Interviewer: What chemical problem does this site pose?

Designer: The target, a histidine phosphatase family protein from the Terrabacteria group, presents a strand whose backbone offers hydrogen bonds, surrounded by a mix of greasy and charged side chains. A binder has to satisfy the polar groups while covering the hydrophobic ones. Every structure and change in binding here comes from computation, not measurement.

Interviewer: The target's sequence is: MKTIVLMRHAKSDWGAQYESDFQRPLNTRGLRDAPVMAAFLARHKLLPAMVVTSPAQRARVTADYVVREDMFSGELIEDDRIYLASATMLLDVVHDLPEAIDSVMLVGHNPGMEDLISTLSGGVVRMPTAAIASLRLHTDAWADVQPGSAHLQWLVKPKILR

The starting minibinder, our first baseline, is: MPADIEVLEEITIEVNDRIEVRAINTRQNGRFIIVFSFSEPGATSPDLILLSLEVPGEPLTEAQLEALAREAIEIFREWTGIR

Computed backbone of the complex, before any changes:
Amino acid sequence: MKTIVLMRHAKSDWGAQYESDFQRPLNTRGLRDAPVMAAFLARHKLLPAMVVTSPAQRARVTADYVVREDMFSGELIEDDRIYLASATMLLDVVHDLPEAIDSVMLVGHNPGMEDLISTLSGGVVRMPTAAIASLRLHTDAWADVQPGSAHLQWLVKPKILR
Amino acid sequence: MPADIEVLEEITIEVNDRIEVRAINTRQNGRFIIVFSFSEPGATSPDLILLSLEVPGEPLTEAQLEALAREAIEIFREWTGIR
Repeated sequence: MKTIVLMRHAKSDWGAQYESDFQRPLNTRGLRDAPVMAAFLARHKLLPAMVVTSPAQRARVTADYVVREDMFSGELIEDDRIYLASATMLLDVVHDLPEAIDSVMLVGHNPGMEDLISTLSGGVVRMPTAAIASLRLHTDAWADVQPGSAHLQWLVKPKILR
Repeated sequence: MPADIEVLEEITIEVNDRIEVRAINTRQNGRFIIVFSFSEPGATSPDLILLSLEVPGEPLTEAQLEALAREAIEIFREWTGIR
């Protein structure tokens, strides 16, 4: 049984000095919320076996908090396709996931994250920065995932954990 | 192509003075799934959502839905530390 965990990067700092959108850093709230969400995953044994992140700094730093948890033992990989990806592009990333791994987190951006949830499960939900959603897949293989082939298992926003 | 979601039954239970849970029995893409949405009363969106595993293809009684909602409340309390 496969599980895809979707995490929107934590809150970024539009007012900081940065040379490109790619380099926009987390703000103070993002730096507080990302470790809270990572600790939540670790505490309740919800850590993924693998993390695939957008290479944008705000996403990579968010993912770094997850993989720094002591209980995490898998790989962290960057995938350029996740950067500002549509749901269609995110689904292409899902299709390429290694079949030996049963639980994978994607760390990325809206609206693609919310749109992927809707595409896979029909659920219409808001994902503020740092929110995490887990989808249970009805297919046995990543390569077979299609629209409608999942259900939302849970969603948690940082506000309720502060 | 959007997924097909049909609402069959809904109840609301007070968790405490600040949080309520809406337990919504649905049919989603041919599957029966119960959605538990936790929020402040009157909020426009939930702060935490839990779904049960797929339920057998029978309508639930209100008592059965309430019992599942109480199980969801226990998970909510464990996950958030909120009483």

How do they meet?

Designer: The binder's Asp47, Ile49 and Leu51 pair through their backbones with the target's Lys157, Leu155 and Gln153, respectively. From the binder's helix, Trp79 nestles among the target's Phe40, His44, Leu46, Trp154 and Val156.

Interviewer: What happens with leucine in place of both Ala3 and Ile33 in the binder?

Designer: Predicted affinity is about the same. In the N-terminal loop, Ala3 only grazes the target's Ser121 and Gly122, while leucine rests against them and reaches Gly148. Strand position 33 touches the target's His151 either way. The extra contact brings no clear benefit, so the baseline stays.

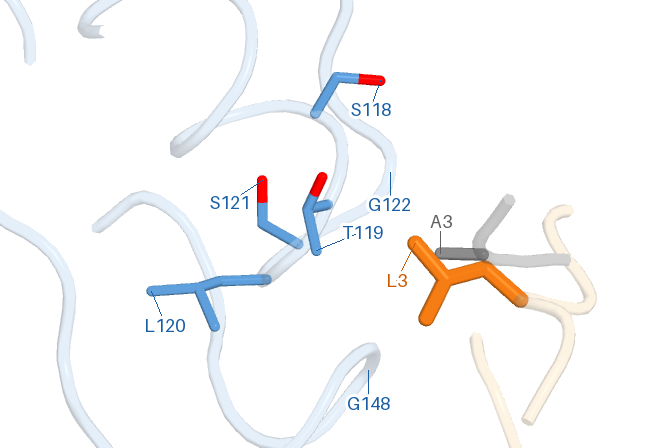
Leucine in place of Ala3 near the target's Ser121, Gly122 and Gly148, with the old side chain gray, the new one orange and target residues blue. Dashes in these pictures mark polar contacts in a single prediction; the text follows the consensus of the predictions, so the two can differ.

Interviewer: And leucine in place of Pro46, with lysine in place of Ile49?

Designer: The modelled interaction gets much weaker. Loop position 46 keeps its backbone bond to the target's Lys157, but Lys49 loses isoleucine's strand pairing and its packing against the target's Leu152 and Leu155. The binder's Ser45 and Asp47 also let go of Lys157. A charge probably suits that greasy surface poorly.

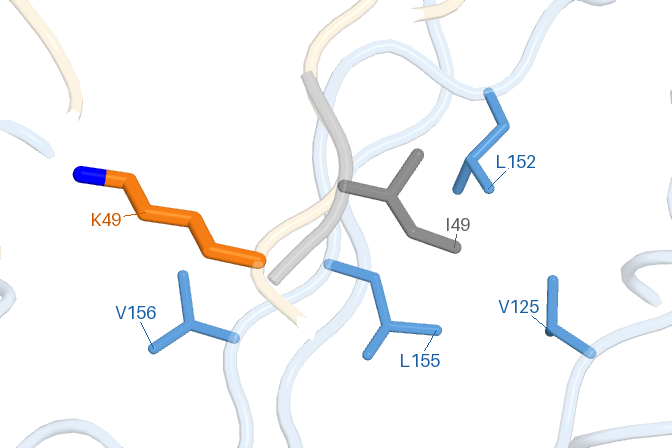
Lysine in place of Ile49, with the target's Leu152, Leu155 and Val156.

Interviewer: What about threonine in place of Arg31 and glutamate in place of Leu50?

Designer: This mutant scores far below the baseline. Arg31, on a binder strand, hydrogen-bonds to the target's His138, a contact the shorter threonine loses. Glu50 and Ser52 now pair with the target's Leu155 and Gln153, but the binder loop's bonds to Lys157 disappear. Either mutation could be responsible.

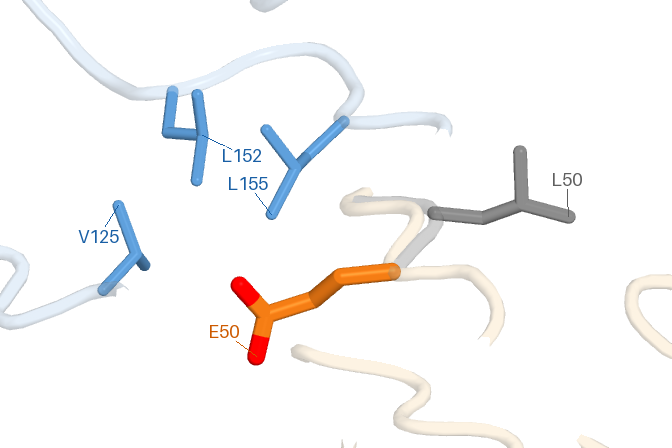
Glutamate in place of Leu50 near the target's Leu152 and Leu155, with the old binder laid onto the new pose.

Interviewer: Suppose we have aspartate in place of Pro46 and alanine in place of Ser52.

Designer: That is expected to be a stronger binder, and it becomes the baseline. Ser52 has no lasting contact, whereas Ala52 lies against the target's Gln153 and pairs with its backbone. Asp46 only brushes the target's Lys157, whose strand partner changes from the binder's Asp47 to Leu48. The binder strand seems to slip by one residue into a better fit, though neither mutation can claim that alone.

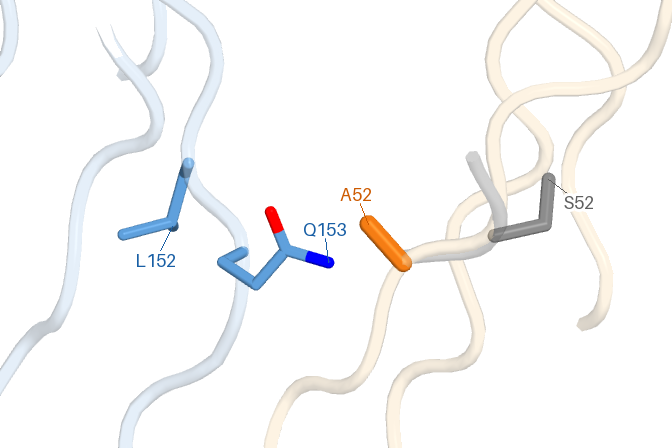
Alanine in place of Ser52, beside the target's Leu152 and Gln153.

Interviewer: From there, how about isoleucine in place of Asp47 and lysine in place of Leu51?

Designer: The mutant scores level with the baseline, which stands. Position 47 bonds to the target's Lys157 through its backbone, which isoleucine can do too. Position 51 now only skims the target's Gln153 and Trp154, perhaps explaining why a charge is tolerated. The binder's Asp46 gains a salt bridge to the target's Lys159, while Phe76 loses contact with the target's Ile160.

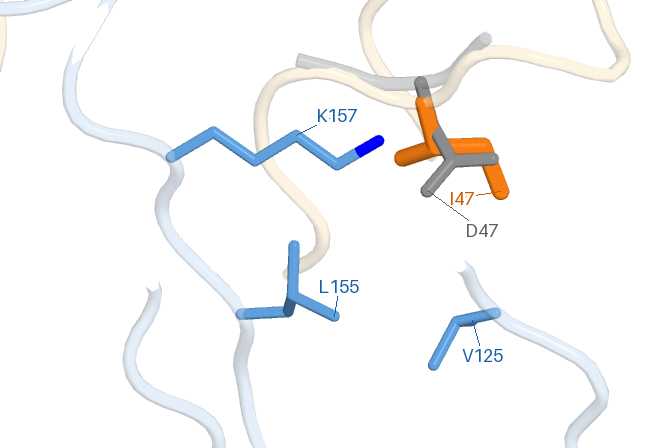
Isoleucine in place of Asp47, with the target's Leu155 and Lys157.

Interviewer: What does asparagine in place of Ala3 do, alongside glutamate in place of Thr26?

Designer: Predicted affinity hardly moves, so neither is kept. Alanine leans on the target's Ser121, while asparagine hydrogen-bonds to the backbone of Ser118, Thr119 and Gly122. Strand position 26 stays clear of the target. The new bonds may merely repay the cost of shedding water.

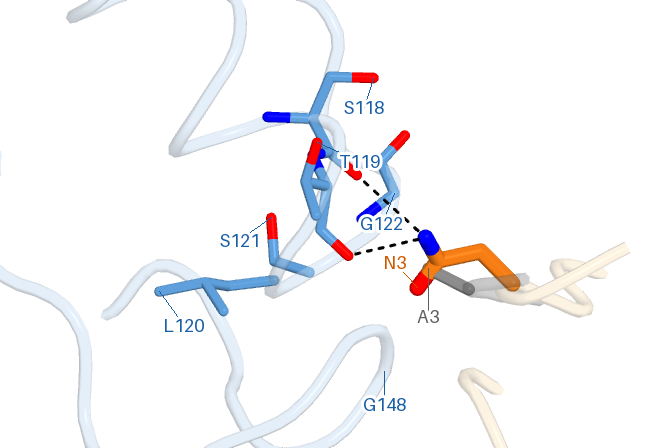
Asparagine in place of Ala3, near the target's Ser118, Thr119 and Gly122.

Interviewer: And glycine in place of Arg31, with histidine in place of Ala52?

Designer: This one is less likely to bind, by the model. His52 keeps the pairing with the target's Gln153 and adds a bond to the backbone of Leu152. But glycine gives up the target's His138, and the binder's Ile5 and Asn29 lose the target's Gly122 and Gly148. Both mutants lacking Arg31 fare poorly, suggesting it anchors this end.

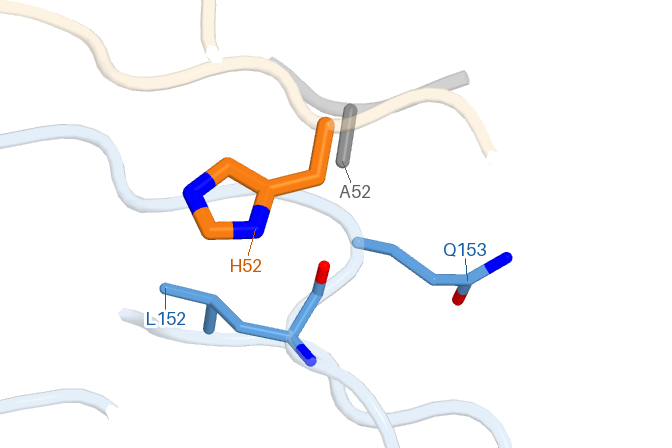
Histidine in place of Ala52, next to the target's Leu152 and Gln153.

Interviewer: What of phenylalanine in place of Leu48 and valine in place of Phe76?

Designer: The modelled interaction is essentially unchanged, and so is the baseline. Like leucine, Phe48 pairs with the target's Lys157 and covers Ile160. On the binder's helix, valine loses Phe76's contact with that isoleucine. The new ring might compensate for the missing one.

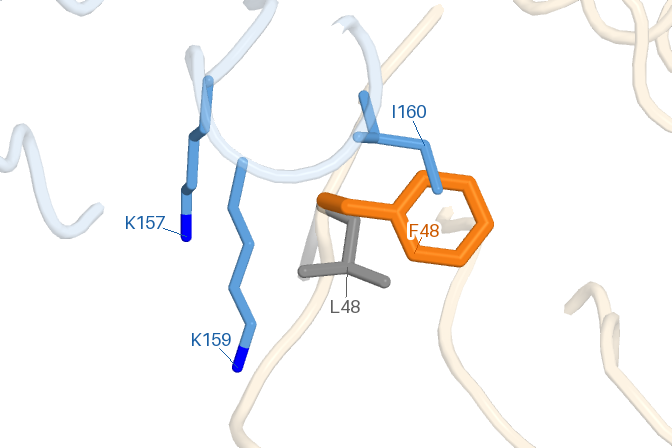
Phenylalanine in place of Leu48, with the target's Lys157, Lys159 and Ile160.

Interviewer: Also on that helix, what about histidine in place of Glu78 and serine in place of Thr80?

Designer: It scores about the same, and neither is carried forward. His78 settles against the target's His44, which glutamate only grazes, while Ser80 loosens threonine's contact with the target's Ile160. These effects may cancel, or both may be minor.

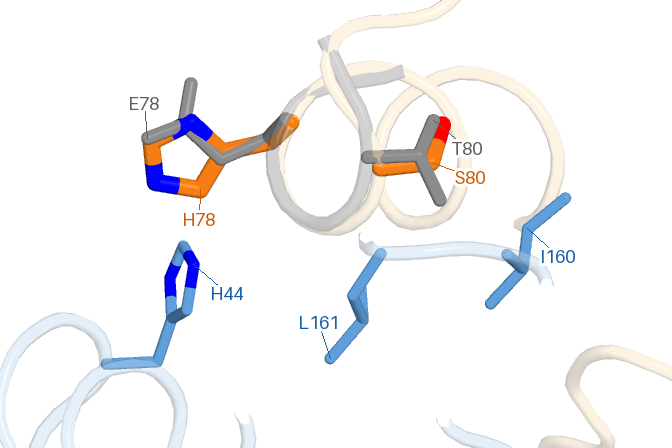
Histidine in place of Glu78 and serine in place of Thr80, near the target's His44, Ile160 and Leu161.

Interviewer: What if asparagine in place of Ala3 comes with isoleucine in place of Asp47?

Designer: Predicted affinity rises, making this the new baseline. Asn3 again bonds to the backbone of the target's Ser118, Thr119 and Gly122, Ile47 keeps its backbone bond to Lys157, and the binder's Leu50 shifts its packing from the target's Leu155 to Leu152. Each mutation appears earlier in a neutral pair with much the same contacts, so these don't explain the gain.

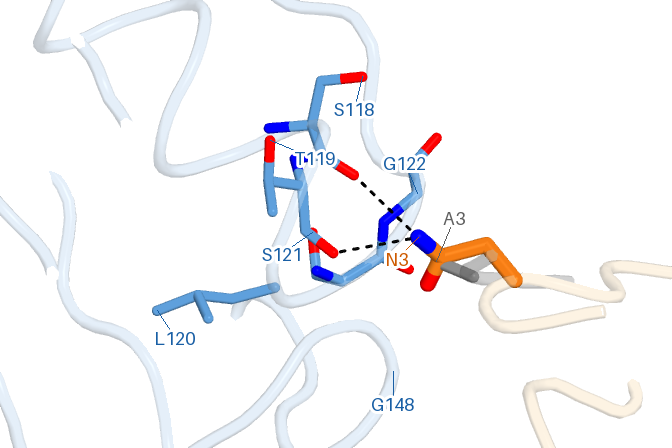
Asparagine in place of Ala3, with the target's Ser118 through Gly122 and Gly148.

Interviewer: Building on that, how do methionine in place of Ile33 and arginine in place of Glu54 fare?

Designer: The mutant is expected to be a weaker binder. Met33 still touches the target's His151, but Arg54, on the pairing strand, loses glutamate's faint contact with His138 and His151. The binder's Asn3 loses its bond to the target's Gly122, and Asn29 leaves Gly148, so the longer side chains may disturb this corner.

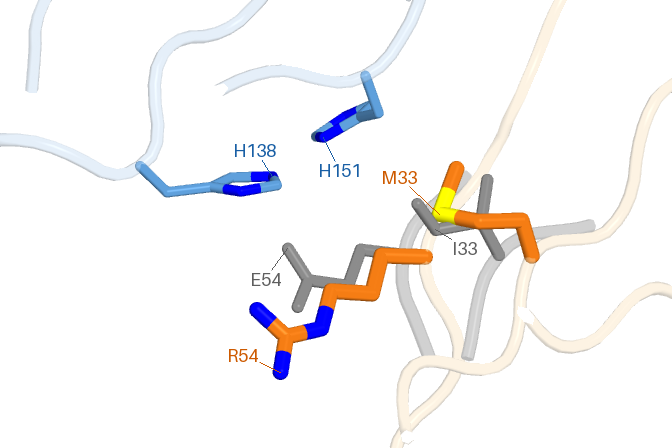
Methionine in place of Ile33 and arginine in place of Glu54, by the target's His138 and His151.

Interviewer: And glutamate in place of Leu50, with leucine in place of Phe76?

Designer: The modelled interaction gets weaker. Glu50 preserves the pairing with the target's Leu155 but loses the packing against Leu152, and Leu76 no longer reaches the target's Ile160. Since valine at 76 is tolerated alongside Phe48, I suspect the charge at 50 more, though neither mutation appears alone.

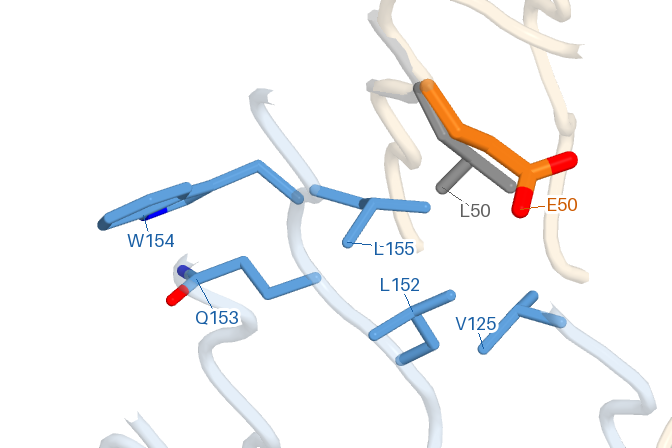
Glutamate in place of Leu50, beside the target's Leu152 through Leu155.

Interviewer: How about tyrosine in place of Asn3 and aspartate in place of Ile49?

Designer: Predicted affinity falls sharply. Tyrosine spreads as far as the target's Pro147 and Gly148 but keeps only asparagine's bond to Thr119. Asp49 loses isoleucine's grip on the target's Val156 and Ile160, and the binder's Asp46 salt bridge and Leu48 pairing with the target's Lys157 both go. As with lysine, charge at 49 plausibly unsettles the strand.

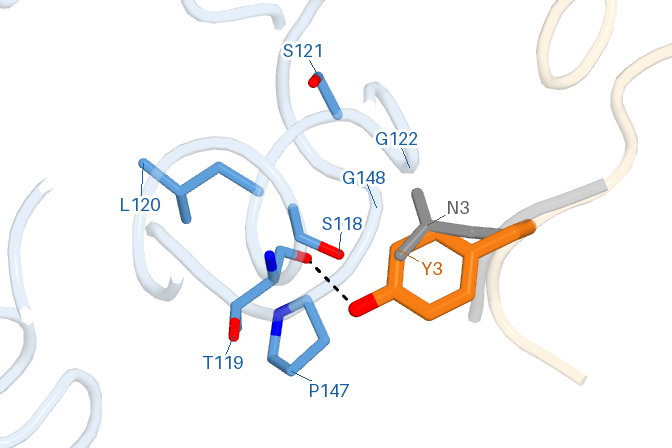
Tyrosine in place of Asn3, with the target's Thr119, Gly122, Pro147 and Gly148.

Interviewer: What happens with histidine in place of Ile33 and leucine in place of Phe76?

Designer: By the model, it is much less likely to bind. His33 adds a hydrogen bond to the target's His151, yet the binder's Asn3 loses the target's Ser118 and Gly122, and Leu76 again misses Ile160. A polar ring at 33 may displace its neighbours, although the helix mutation could share the blame.

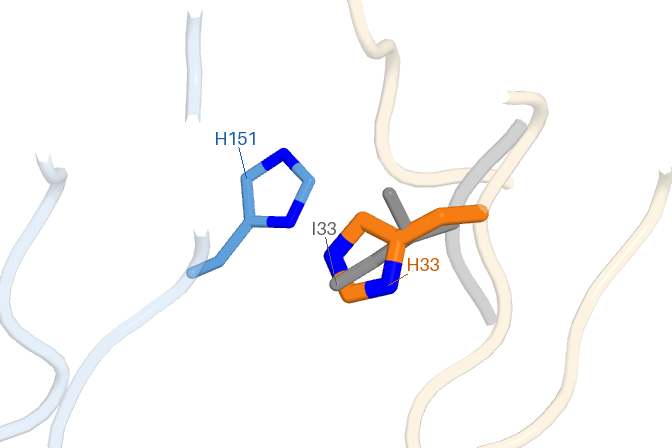
Histidine in place of Ile33, beside the target's His151.

Interviewer: And leucine in place of Gln28, with glutamate in place of Ala52?

Designer: That scores far below the baseline. Strand position 28 has only glancing contact with the target either way. Glu52 still pairs with the target's Gln153, but its packing moves to Leu152, and the binder's Asn3 loses its hydrogen bonds to the target's backbone. A charge beside that leucine may be costly.

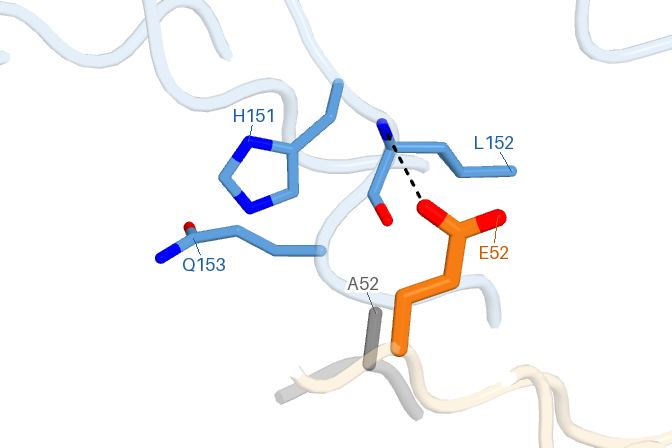
Glutamate in place of Ala52, near the target's His151, Leu152 and Gln153.

Interviewer: What about tryptophan in place of Leu51 and aspartate in place of Glu54?

Designer: Predicted affinity falls. Despite its size, Trp51 merely skims the target's Gln153 and Trp154, as leucine does. Asp54 makes firmer contact with the target's His151, while the binder's Asn29 loses its packing against Gly148. These small shifts don't clearly explain the loss.

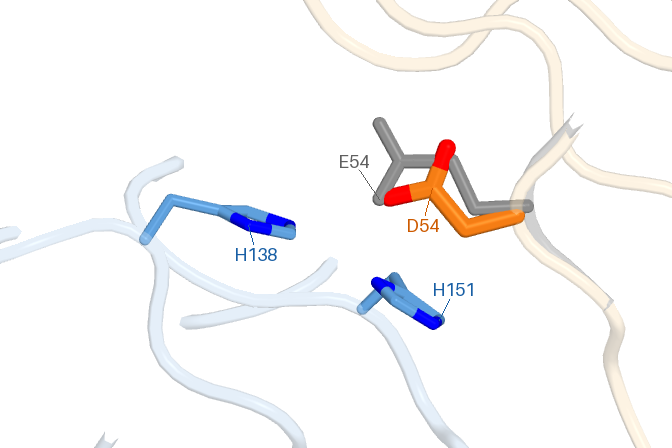
Aspartate in place of Glu54, with the target's His138 and His151.

Interviewer: Which design is best overall?

Designer: The one carrying Asn3, Asp46, Ile47 and Ala52. It is expected to be a far stronger binder than the start, and its modelled interface is confident.

Its sequence is: MPNDIEVLEEITIEVNDRIEVRAINTRQNGRFIIVFSFSEPGATSDILILLALEVPGEPLTEAQLEALAREAIEIFREWTGIR

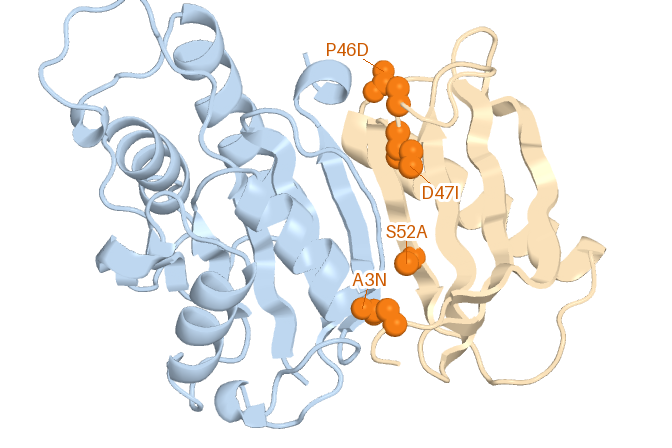
The whole final complex, with the target pale blue, the binder pale orange and side chains that differ from the start as orange spheres.

Interviewer: So what does this target want from a binder?

Designer: The predictions favor a strand whose positions 48, 50 and 52 pair with the target's Lys157, Leu155 and Gln153. They favor hydrophobic side chains at binder positions 48 through 50, against the target's Ile160, Val156 and Leu152, and a small alanine at 52. The binder's Trp79, never varied, covers the patch around the target's Phe40 and Trp154, while Phe76 and Ile82 help cover Ile160.

Around that core, they favor Asn3 bonding to the target's backbone near Gly122, Arg31 reaching the target's His138, isoleucine or leucine at 33 against the target's His151, and Asp46 forming a salt bridge with the target's Lys157. Because the mutations come in pairs, each preference is an inference. The predictions argue against charge at binder positions 49, 50 and 52, against shortening Arg31, and against gaining a local contact at the expense of the surrounding ones.